# Fitting a helical minibinder to an archaeal protein surface

How can a binder cover greasy side chains when charged ones lie right beside them? Nonpolar groups benefit from being shielded from water, while a charge that loses its water needs a polar partner. This site poses both problems, mixing aromatic and aliphatic residues with lysines and arginines. It belongs to a formylmethanofuran dehydrogenase subunit E domain-containing protein from a Candidatus Bathyarchaeota archaeon.

Target sequence: MRFQPKINSELMKTIKTAEDLHGHLGPFLVMGVRMGLLGLKKLKTKKGDEKLSVTVSLKYSTPISCVLDGIQTSTKCTFGNKKLKLKKLNNPSKISAKFSLNNKKWVEISINPSFLKRLKEKLFGEKFSKDMRKLAYLVASIPEKEIFIVKQNVPNL

Starting binder, 89 residues: SEEEAREKLFEKYFKNAEGIKKLLELVKSRKFSKEELELIFNAVSAALVELFLSGEDNDDIMMLLLDVMEAVEEALEEIEREERRRRRR

Backbone model:
Amino acid sequence: MRFQPKINSELMKTIKTAEDLHGHLGPFLVMGVRMGLLGLKKLKTKKGDEKLSVTVSLKYSTPISCVLDGIQTSTKCTFGNKKLKLKKLNNPSKISAKFSLNNKKWVEISINPSFLKRLKEKLFGEKFSKDMRKLAYLVASIPEKEIFIVKQNVPNL
Amino acid sequence: SEEEAREKLFEKYFKNAEGIKKLLELVKSRKFSKEELELIFNAVSAALVELFLSGEDNDDIMMLLLDVMEAVEEALEEIEREERRRRRR
């Protein structure tokens, strides 16, 4: 299947909502938005589903921890409503979220390590000069299959 | 037709840095309609993805494409604000 890169209004609206909550726009924030949207898609549910919860595993430091605000925005699973839990890791290269629906269906979405490596090379490279906004648009544009690895406990879609 | 429009944009603007810079200036001058801006956004996104996945050192070109993408988003936001103002009058 060839790439059909499209930015849709739902994604961009969610990204703008996440930026408003978070205070700025960056690639890890968008990564979190998209990770949450993919979790909802795979579980065939909607944001705010009372049976939905998520456990996020990542290094709790900026910019990586910005993923948390993206996931909270796209799923409405938050620390405050106790639907989001954090498992703190020491390895900055491991970013994943396990979405669970009523403790019977789950999907685990991880960031592709090769994608994360390339993103960090751009982020800390000379030419982008840590241009968080530009890299956020890049992350918004890249197809799901290049960014995410999906594991599920039920029959595949 | 969208595929034809994308091909025309590629031939006219995306062959080199000079073409992309020209497109950026045109977007900033607000020459394009909302529909044209959406087409440009999608074409720039496709080009950006191809460069990112190629693995080649294309950072200068990627930066220019991202400049266009930002300018298009700004132009679309301005068009939306103008539409809201007109509806209130």
């Amino acid at each position: 299947m060839r790439f059909q890169p499209k930015i849709n209004s739902e994604l961009m609206k969610t990204i703008k909502t996440a930026e408003d909550l978070h205070g700025h726009l960056g690639p890890f924030l968008v990564m979190g938005v998209r990770m949450g949207l993919l979790g909802l898609k795979k579980l065939k549910t909607k944001k705010g589903d009372e049976k939905l919860s998520v456990t996020v595993s990542l290094k709790y430091s900026t910019p990586i921890s910005c993923v948390l605000d993206g996931i909270q925005t796209s799923t409405k699973c938050t620390f405050g409503n106790k639907k989001l839990k954090l498992k703190k890791l020491n390895n900055p290269s491991k970013i994943s979220a396990k979405f669970s629906l009523n403790n019977k269906k789950w999907v685990e979405i991880s960031i592709n390590p090769s994608f994360l490596k390339r993103l960090k090379e751009k982020l800390f490279g000379e030419k982008f000069s840590k241009d968080m906004r530009k890299l956020a648009y890049l992350v918004a544009s890249i197809p799901e299959k290049e960014i995410f690895i999906v594991k599920q406990n039920v029959p595949n879609l | 037709s969208e595929e034809e429009a994308r091909e025309k944009l590629f031939e006219k603007y995306f062959k080199n840095a000079e073409g992309i810079k020209k497109l950026l200036e045109l977007v900033k001058s607000r020459k394009f309609s909302k529909e044209e801006l959406e087409l440009i956004f999608n074409a720039v996104s496709a080009a950006l993805v191809e460069l990112f996945l190629s693995g080649e050192d294309n950072d200068d070109i990627m930066m220019l494409l991202l400049d266009v993408m930002e300018a298009v988003e700004e132009a679309l936001e301005e068009i939306e604000r103008e539409e809201r103002r007109r509806r209130r009058r």

All structures and binding outcomes here come from computation, not measurement. The binder meets the target mainly through helices 3 and 4. Each step alters the current lead, the best design so far, and is compared with it. Target residues are always marked as such; all others are the binder's.

## Step 1: F41Y + N42F + M63Q

What happens when helix 3 takes on tyrosine and phenylalanine, and helix 4 a glutamine?

Result: Predicted affinity falls, and the starting design remains the lead. F41 rested on target I7, but Y41 only grazes target F3 and Q4, while F42 settles on target P5. Q63 hydrogen-bonds to target D131 and keeps target F128, giving up methionine's packing against target K127 and K134. Lost packing may outweigh the new bond, though the whole binder shifts and no single cause stands out.

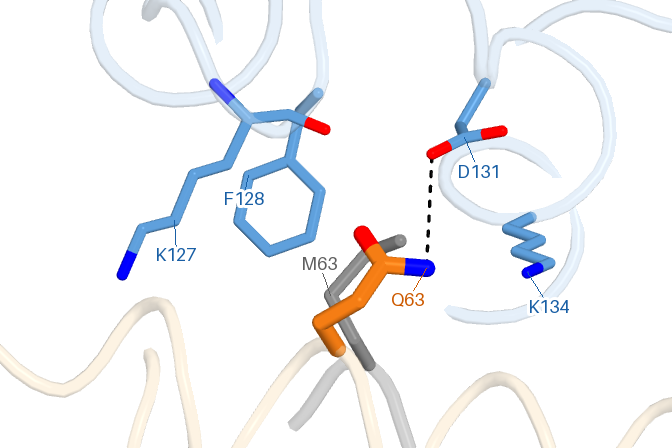
M63Q near target K127, F128, D131 and K134, with the old side chain gray, the new one orange and target residues blue. Throughout, dashed lines are the polar contacts of just the one model drawn; a bond that most other predictions lack is treated as absent in the text.

## Step 2: V49L + E73F

How does the site respond to a longer aliphatic residue at 49 and a ring at 73?

Result: The predicted gain is large, and this design becomes the current lead. On helix 4, E73 hardly reached target M12 and Y137, whereas F73 lies against both and against target I7. A ring plausibly suits this nonpolar patch better than a carboxylate. On helix 3, L49 keeps valine's contacts with target I142 and P143, exchanging target F3 and S141 for target E146. The two substitutions' shares cannot be separated.

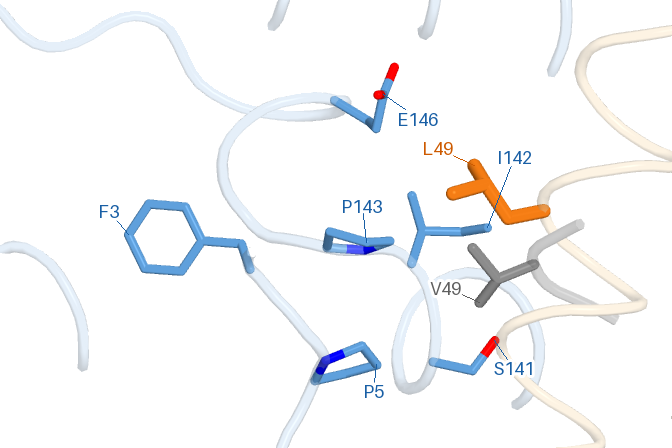
V49L among target F3, P5, S141, I142, P143 and E146.

## Step 3: E38Q + F73Y

What do an amide at 38 and a hydroxyl on ring 73 bring?

Result: Predicted affinity is about level, so the lead stays. Q38, on helix 3, still touches target I7 and adds a hydrogen bond to its backbone. Y73 covers target I7, M12 and Y137 as phenylalanine did, suggesting that either ring can serve.

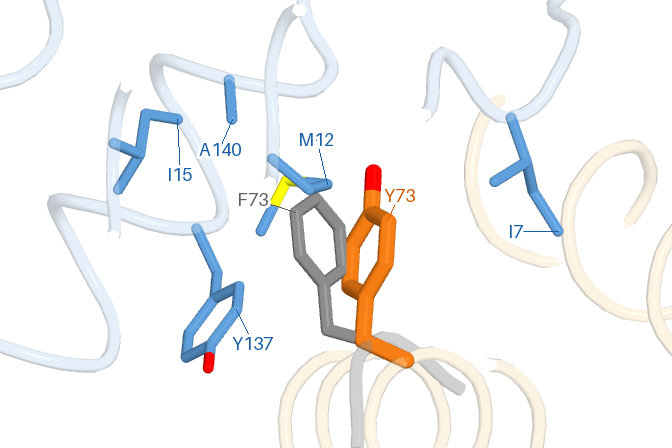
F73Y beside target I7, M12, I15, Y137 and A140.

## Step 4: L48E + R84E

How do glutamates fare at 48 in helix 3 and 84 in helix 4?

Result: The calculation disfavors the pair, and neither is kept. L48 lay against target L138; E48 instead hydrogen-bonds to target S141, and M62 also loses target L138. E84 removes arginine's like charge near target K13 but finds no stable partner. The likelier cost is putting a charge where leucine covered a nonpolar surface.

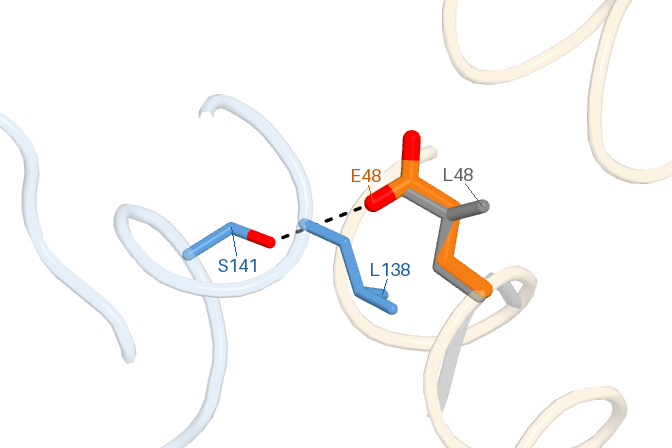
L48E near target L138 and S141.

## Step 5: F52L + F73E

What follows when leucine and glutamate replace these two rings?

Result: Predicted affinity falls sharply, and both phenylalanines stay. F52, on helix 3, nestles among target F115, R118, L119, K122 and L138, with a backbone hydrogen bond to target R118. L52 keeps only the packing on target F115 and R118, adding target I142. E73 merely brushes the patch that F73 covered. Both changes thin the nonpolar interface, so both may contribute.

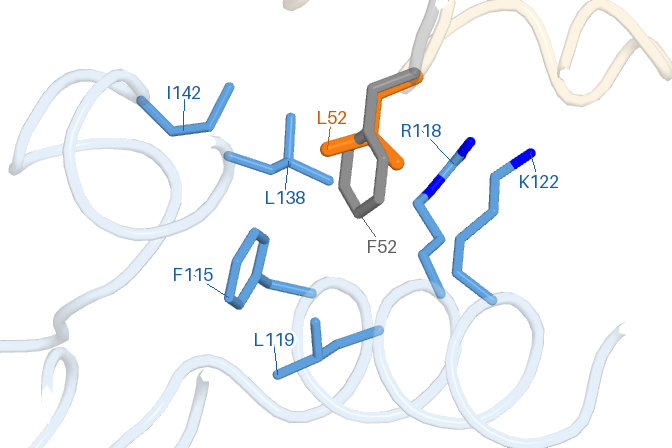
F52L among target F115, R118, L119, K122, L138 and I142.

## Step 6: G55E + M63W

What comes of an acid in the loop and a bulky ring on helix 4?

Result: The calculation shows no clear preference, and the lead is unchanged. G55 only skimmed target R118, and E55 makes no lasting contact. W63 adds target K127 and D131 to methionine's partners, target F128 and K134. There appears to be room here, but touching more residues need not improve the prediction.

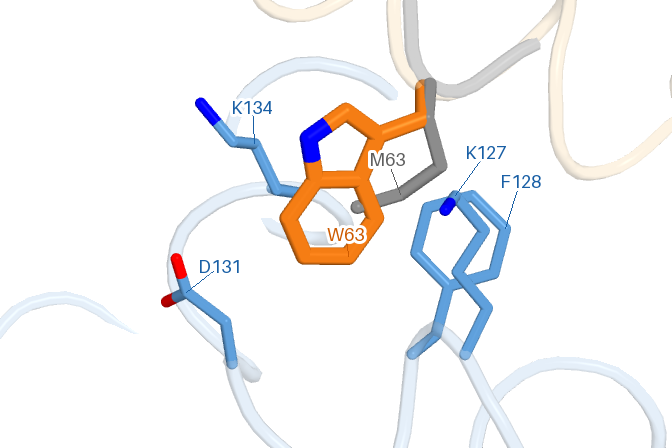
M63W beside target K127, F128, D131 and K134.

## Step 7: R6M + S45D + F52Y

How does the binder fare with methionine in helix 1, plus aspartate and tyrosine in helix 3?

Result: This design is far inferior by the score and is dropped. Residue 6 hardly touches target Q4 in either form. D45 keeps serine's contact with target P5 and hydrogen-bonds to target S141, which F41 no longer touches. Y52 retains the backbone bond and reaches target I142 but loses target L119, K122 and L138. Its hydroxyl may fit this pocket poorly, although the new charge at 45 could also be costly.

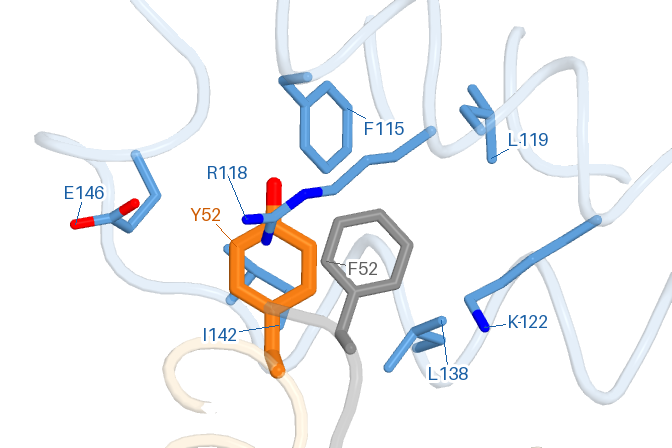
F52Y among target F115, R118, L119, K122, L138, I142 and E146.

## Step 8: F52K + L53Y + E77S

What if lysine takes position 52, tyrosine its neighbor, and serine position 77 on helix 4?

Result: A large predicted loss leaves the lead in place. K52 abandons the phenylalanine pocket for a salt bridge with target E146. Y53 trades leucine's backbone bond to target R118 for packing on target F3 and a hydrogen bond to target E146. S77 touches target K16, which glutamate only grazed. The binder shifts, and the new polar bonds apparently cannot repay the vacated pocket.

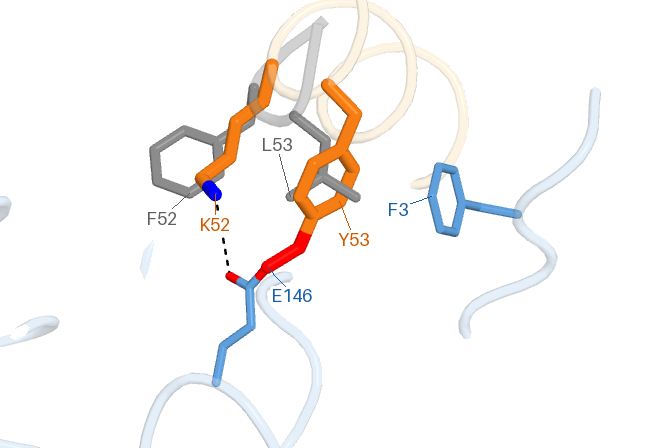
F52K + L53Y near target F3 and E146, with the old binder laid onto the new pose.

## Step 9: M63L

Does it matter whether the nonpolar chain at 63 is straight or branched?

Result: Predicted affinity is essentially unchanged, and M63 stays. Leucine keeps target F128 and K134 and adds target K127. Together with the tryptophan variant, this suggests that the position accepts varied nonpolar shapes.

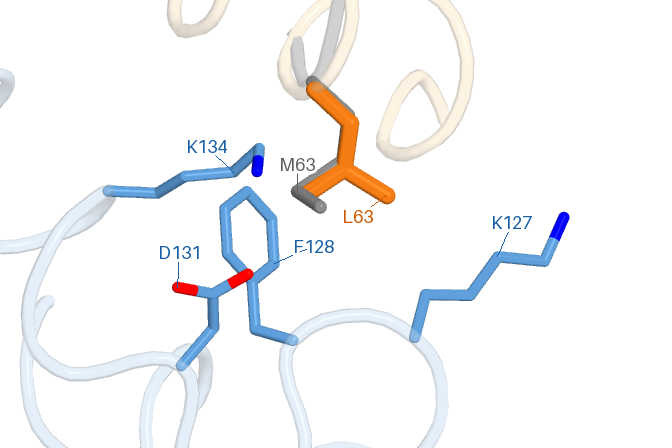
M63L beside target K127, F128, D131 and K134.

## Step 10: R84D

What does reversing the charge at 84 do by itself?

Result: There is no clear predicted gain or loss, so R84 remains. Aspartate removes the like charge near target K13 but makes no steady contact. Any repulsion here seems minor, which points further toward L48E as the cause of the loss in step 4.

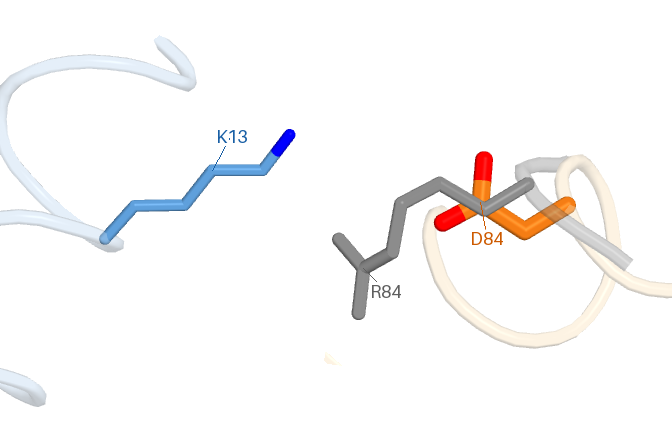
R84D near target K13.

## Step 11: R6K + E56L + D59A

What is the effect of lysine at 6, leucine in the loop and alanine early in helix 4?

Result: The trio is disfavored by the calculation and set aside. Residues 6 and 56 remain marginal, near target Q4 and K122 respectively. A59 still packs against target K127 and F128 but cannot form aspartate's salt bridge to target K122. That missing charge pair is the most plausible explanation.

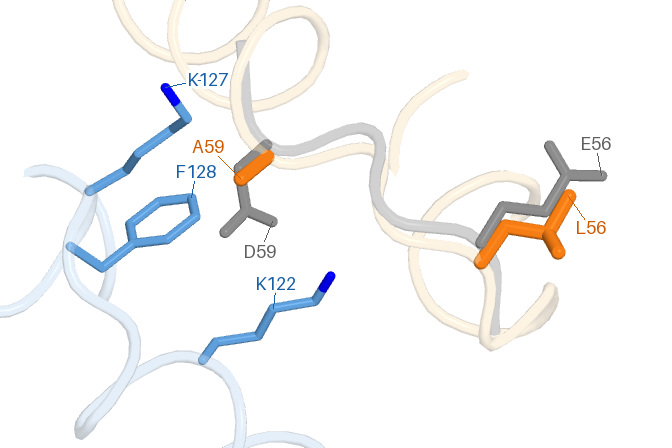
D59A + E56L near target K122, K127 and F128.

## Step 12: L48F + D60S + E70V

How does a ring at 48 combine with neutral residues in place of two helix 4 acids?

Result: The variant is far inferior by the score and is discarded. In the lead, L48 touches target L138, D60 pairs with target K127, and E70 bridges target R133 and K134 while lying on target Y137. The variant yields no reliable binding arrangement, so its contacts cannot be read. Lost salt bridges and crowding at 48 are both possible causes.

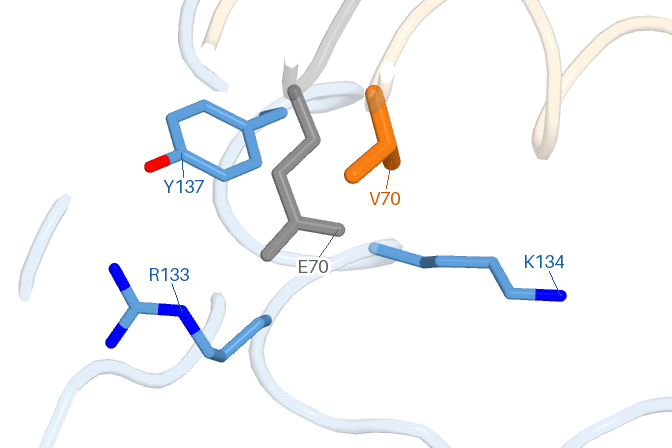
E70V near target R133, K134 and Y137.

## Step 13: F41W

How does a larger aromatic behave at 41?

Result: Predicted affinity rises, and W41 joins the current lead. Tryptophan keeps target I7 and S141 and exchanges target P5 for target A140. F73 also reaches target I15 and K16, although L48 and M62 lose target L138 and M69 eases off target Y137. This lone substitution earns the credit, perhaps because its broader ring fits better between target I7 and A140.

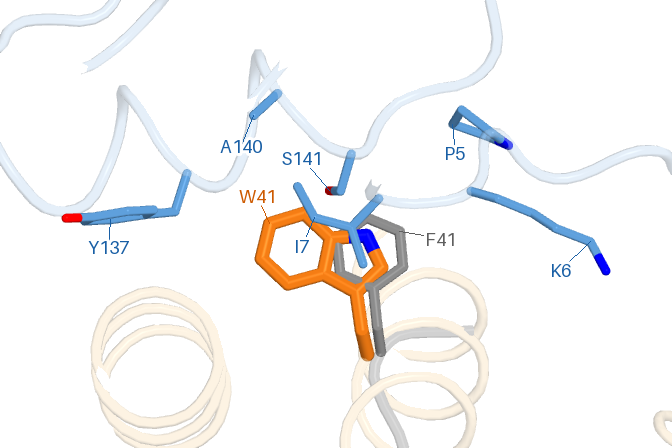
F41W among target P5, K6, I7, Y137, A140 and S141.

## Step 14: F52W + D60G

What about tryptophan at 52, together with glycine at 60?

Result: The pair brings a predicted loss and is not carried forward. W52 keeps most of phenylalanine's partners, swaps target L119 for target I142 and makes a backbone bond to target R118. G60 loses the salt bridge to target K127, and glycine tends to destabilize helices. Either the altered ring fit or the missing acid could be responsible.

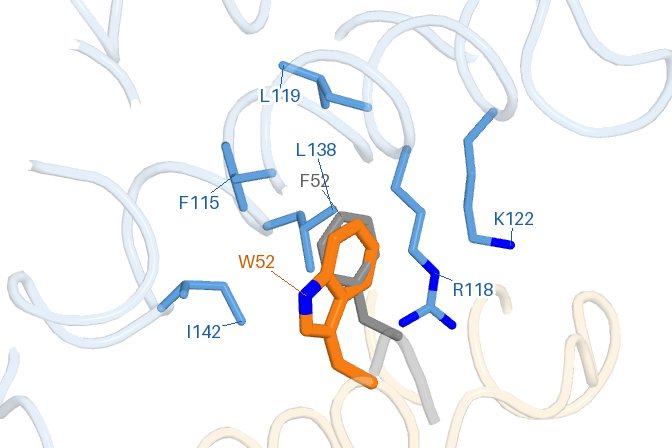
F52W among target F115, R118, L119, K122, L138 and I142.

## Step 15: A46E + L53K + M69L

What do two charges on helix 3 and a leucine on helix 4 accomplish?

Result: The calculation favors this set, which becomes the current lead. L53 only skirted target R2, R118 and E146; K53 forms a salt bridge with target E146 and a backbone hydrogen bond to target R118. L69 sits against target Y137, which methionine barely reached, and M62 regains target L138. A46 grazed target Q4, and E46 has no steady partner. K53 and L69 are the likelier contributors, though neither is tested alone.

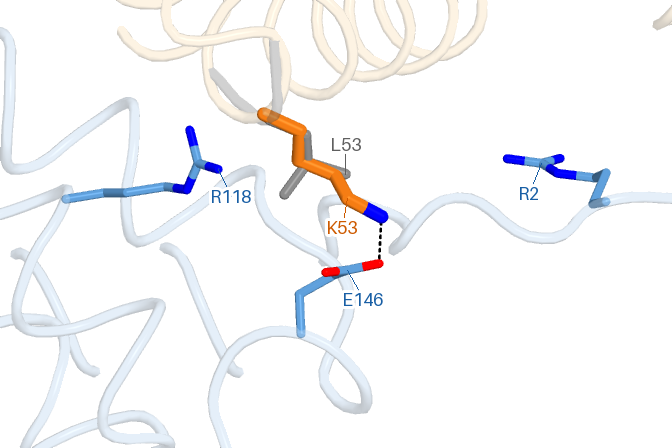
L53K near target R2, R118 and E146.

## The resulting design

The best design overall carries F41W + A46E + V49L + L53K + M69L + E73F. It is far superior to the start by the score, and its interface is predicted with confidence.

Final binder: SEEEAREKLFEKYFKNAEGIKKLLELVKSRKFSKEELELIWNAVSEALLELFKSGEDNDDIMMLLLDVLEAVFEALEEIEREERRRRRR

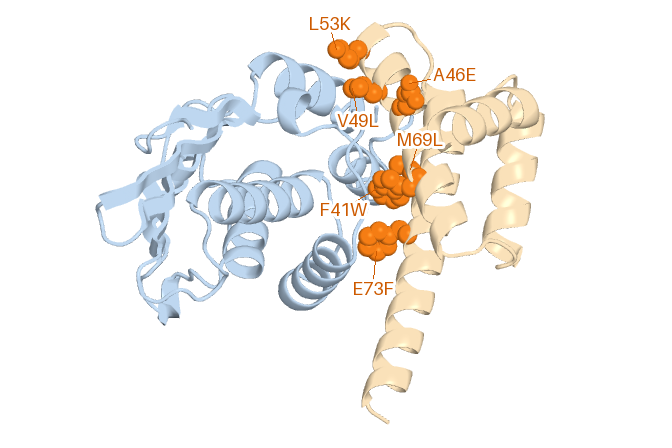
The whole final complex, with the target pale blue, the binder pale orange and side chains that differ from the start as orange spheres.

## What this target wants from a binder

The predictions favor well-placed rings: tryptophan at 41 against target I7 and A140, phenylalanine at 52 beside target F115, L119 and L138, and phenylalanine or tyrosine at 73 over target I7, M12 and Y137. Nonpolar chains fill in around them, with L49 on target I142 and P143, and M62, L66 and L69 along target L138 and Y137. Position 63 accepts methionine, leucine or tryptophan.

Around this packing, the favored design matches charges. D59, D60, D67 and E70 pair with target K122, K127, K134 and R133 respectively, while K53 meets target E146. Reversing the charge at 84 makes little predicted difference.

The predictions argue against replacing F52, placing an acid at 48 or 73, or removing the acids at 59, 60 and 70, although each warning rests on substitutions made in combination. They favor polar bonds that add to nonpolar packing over those that displace it.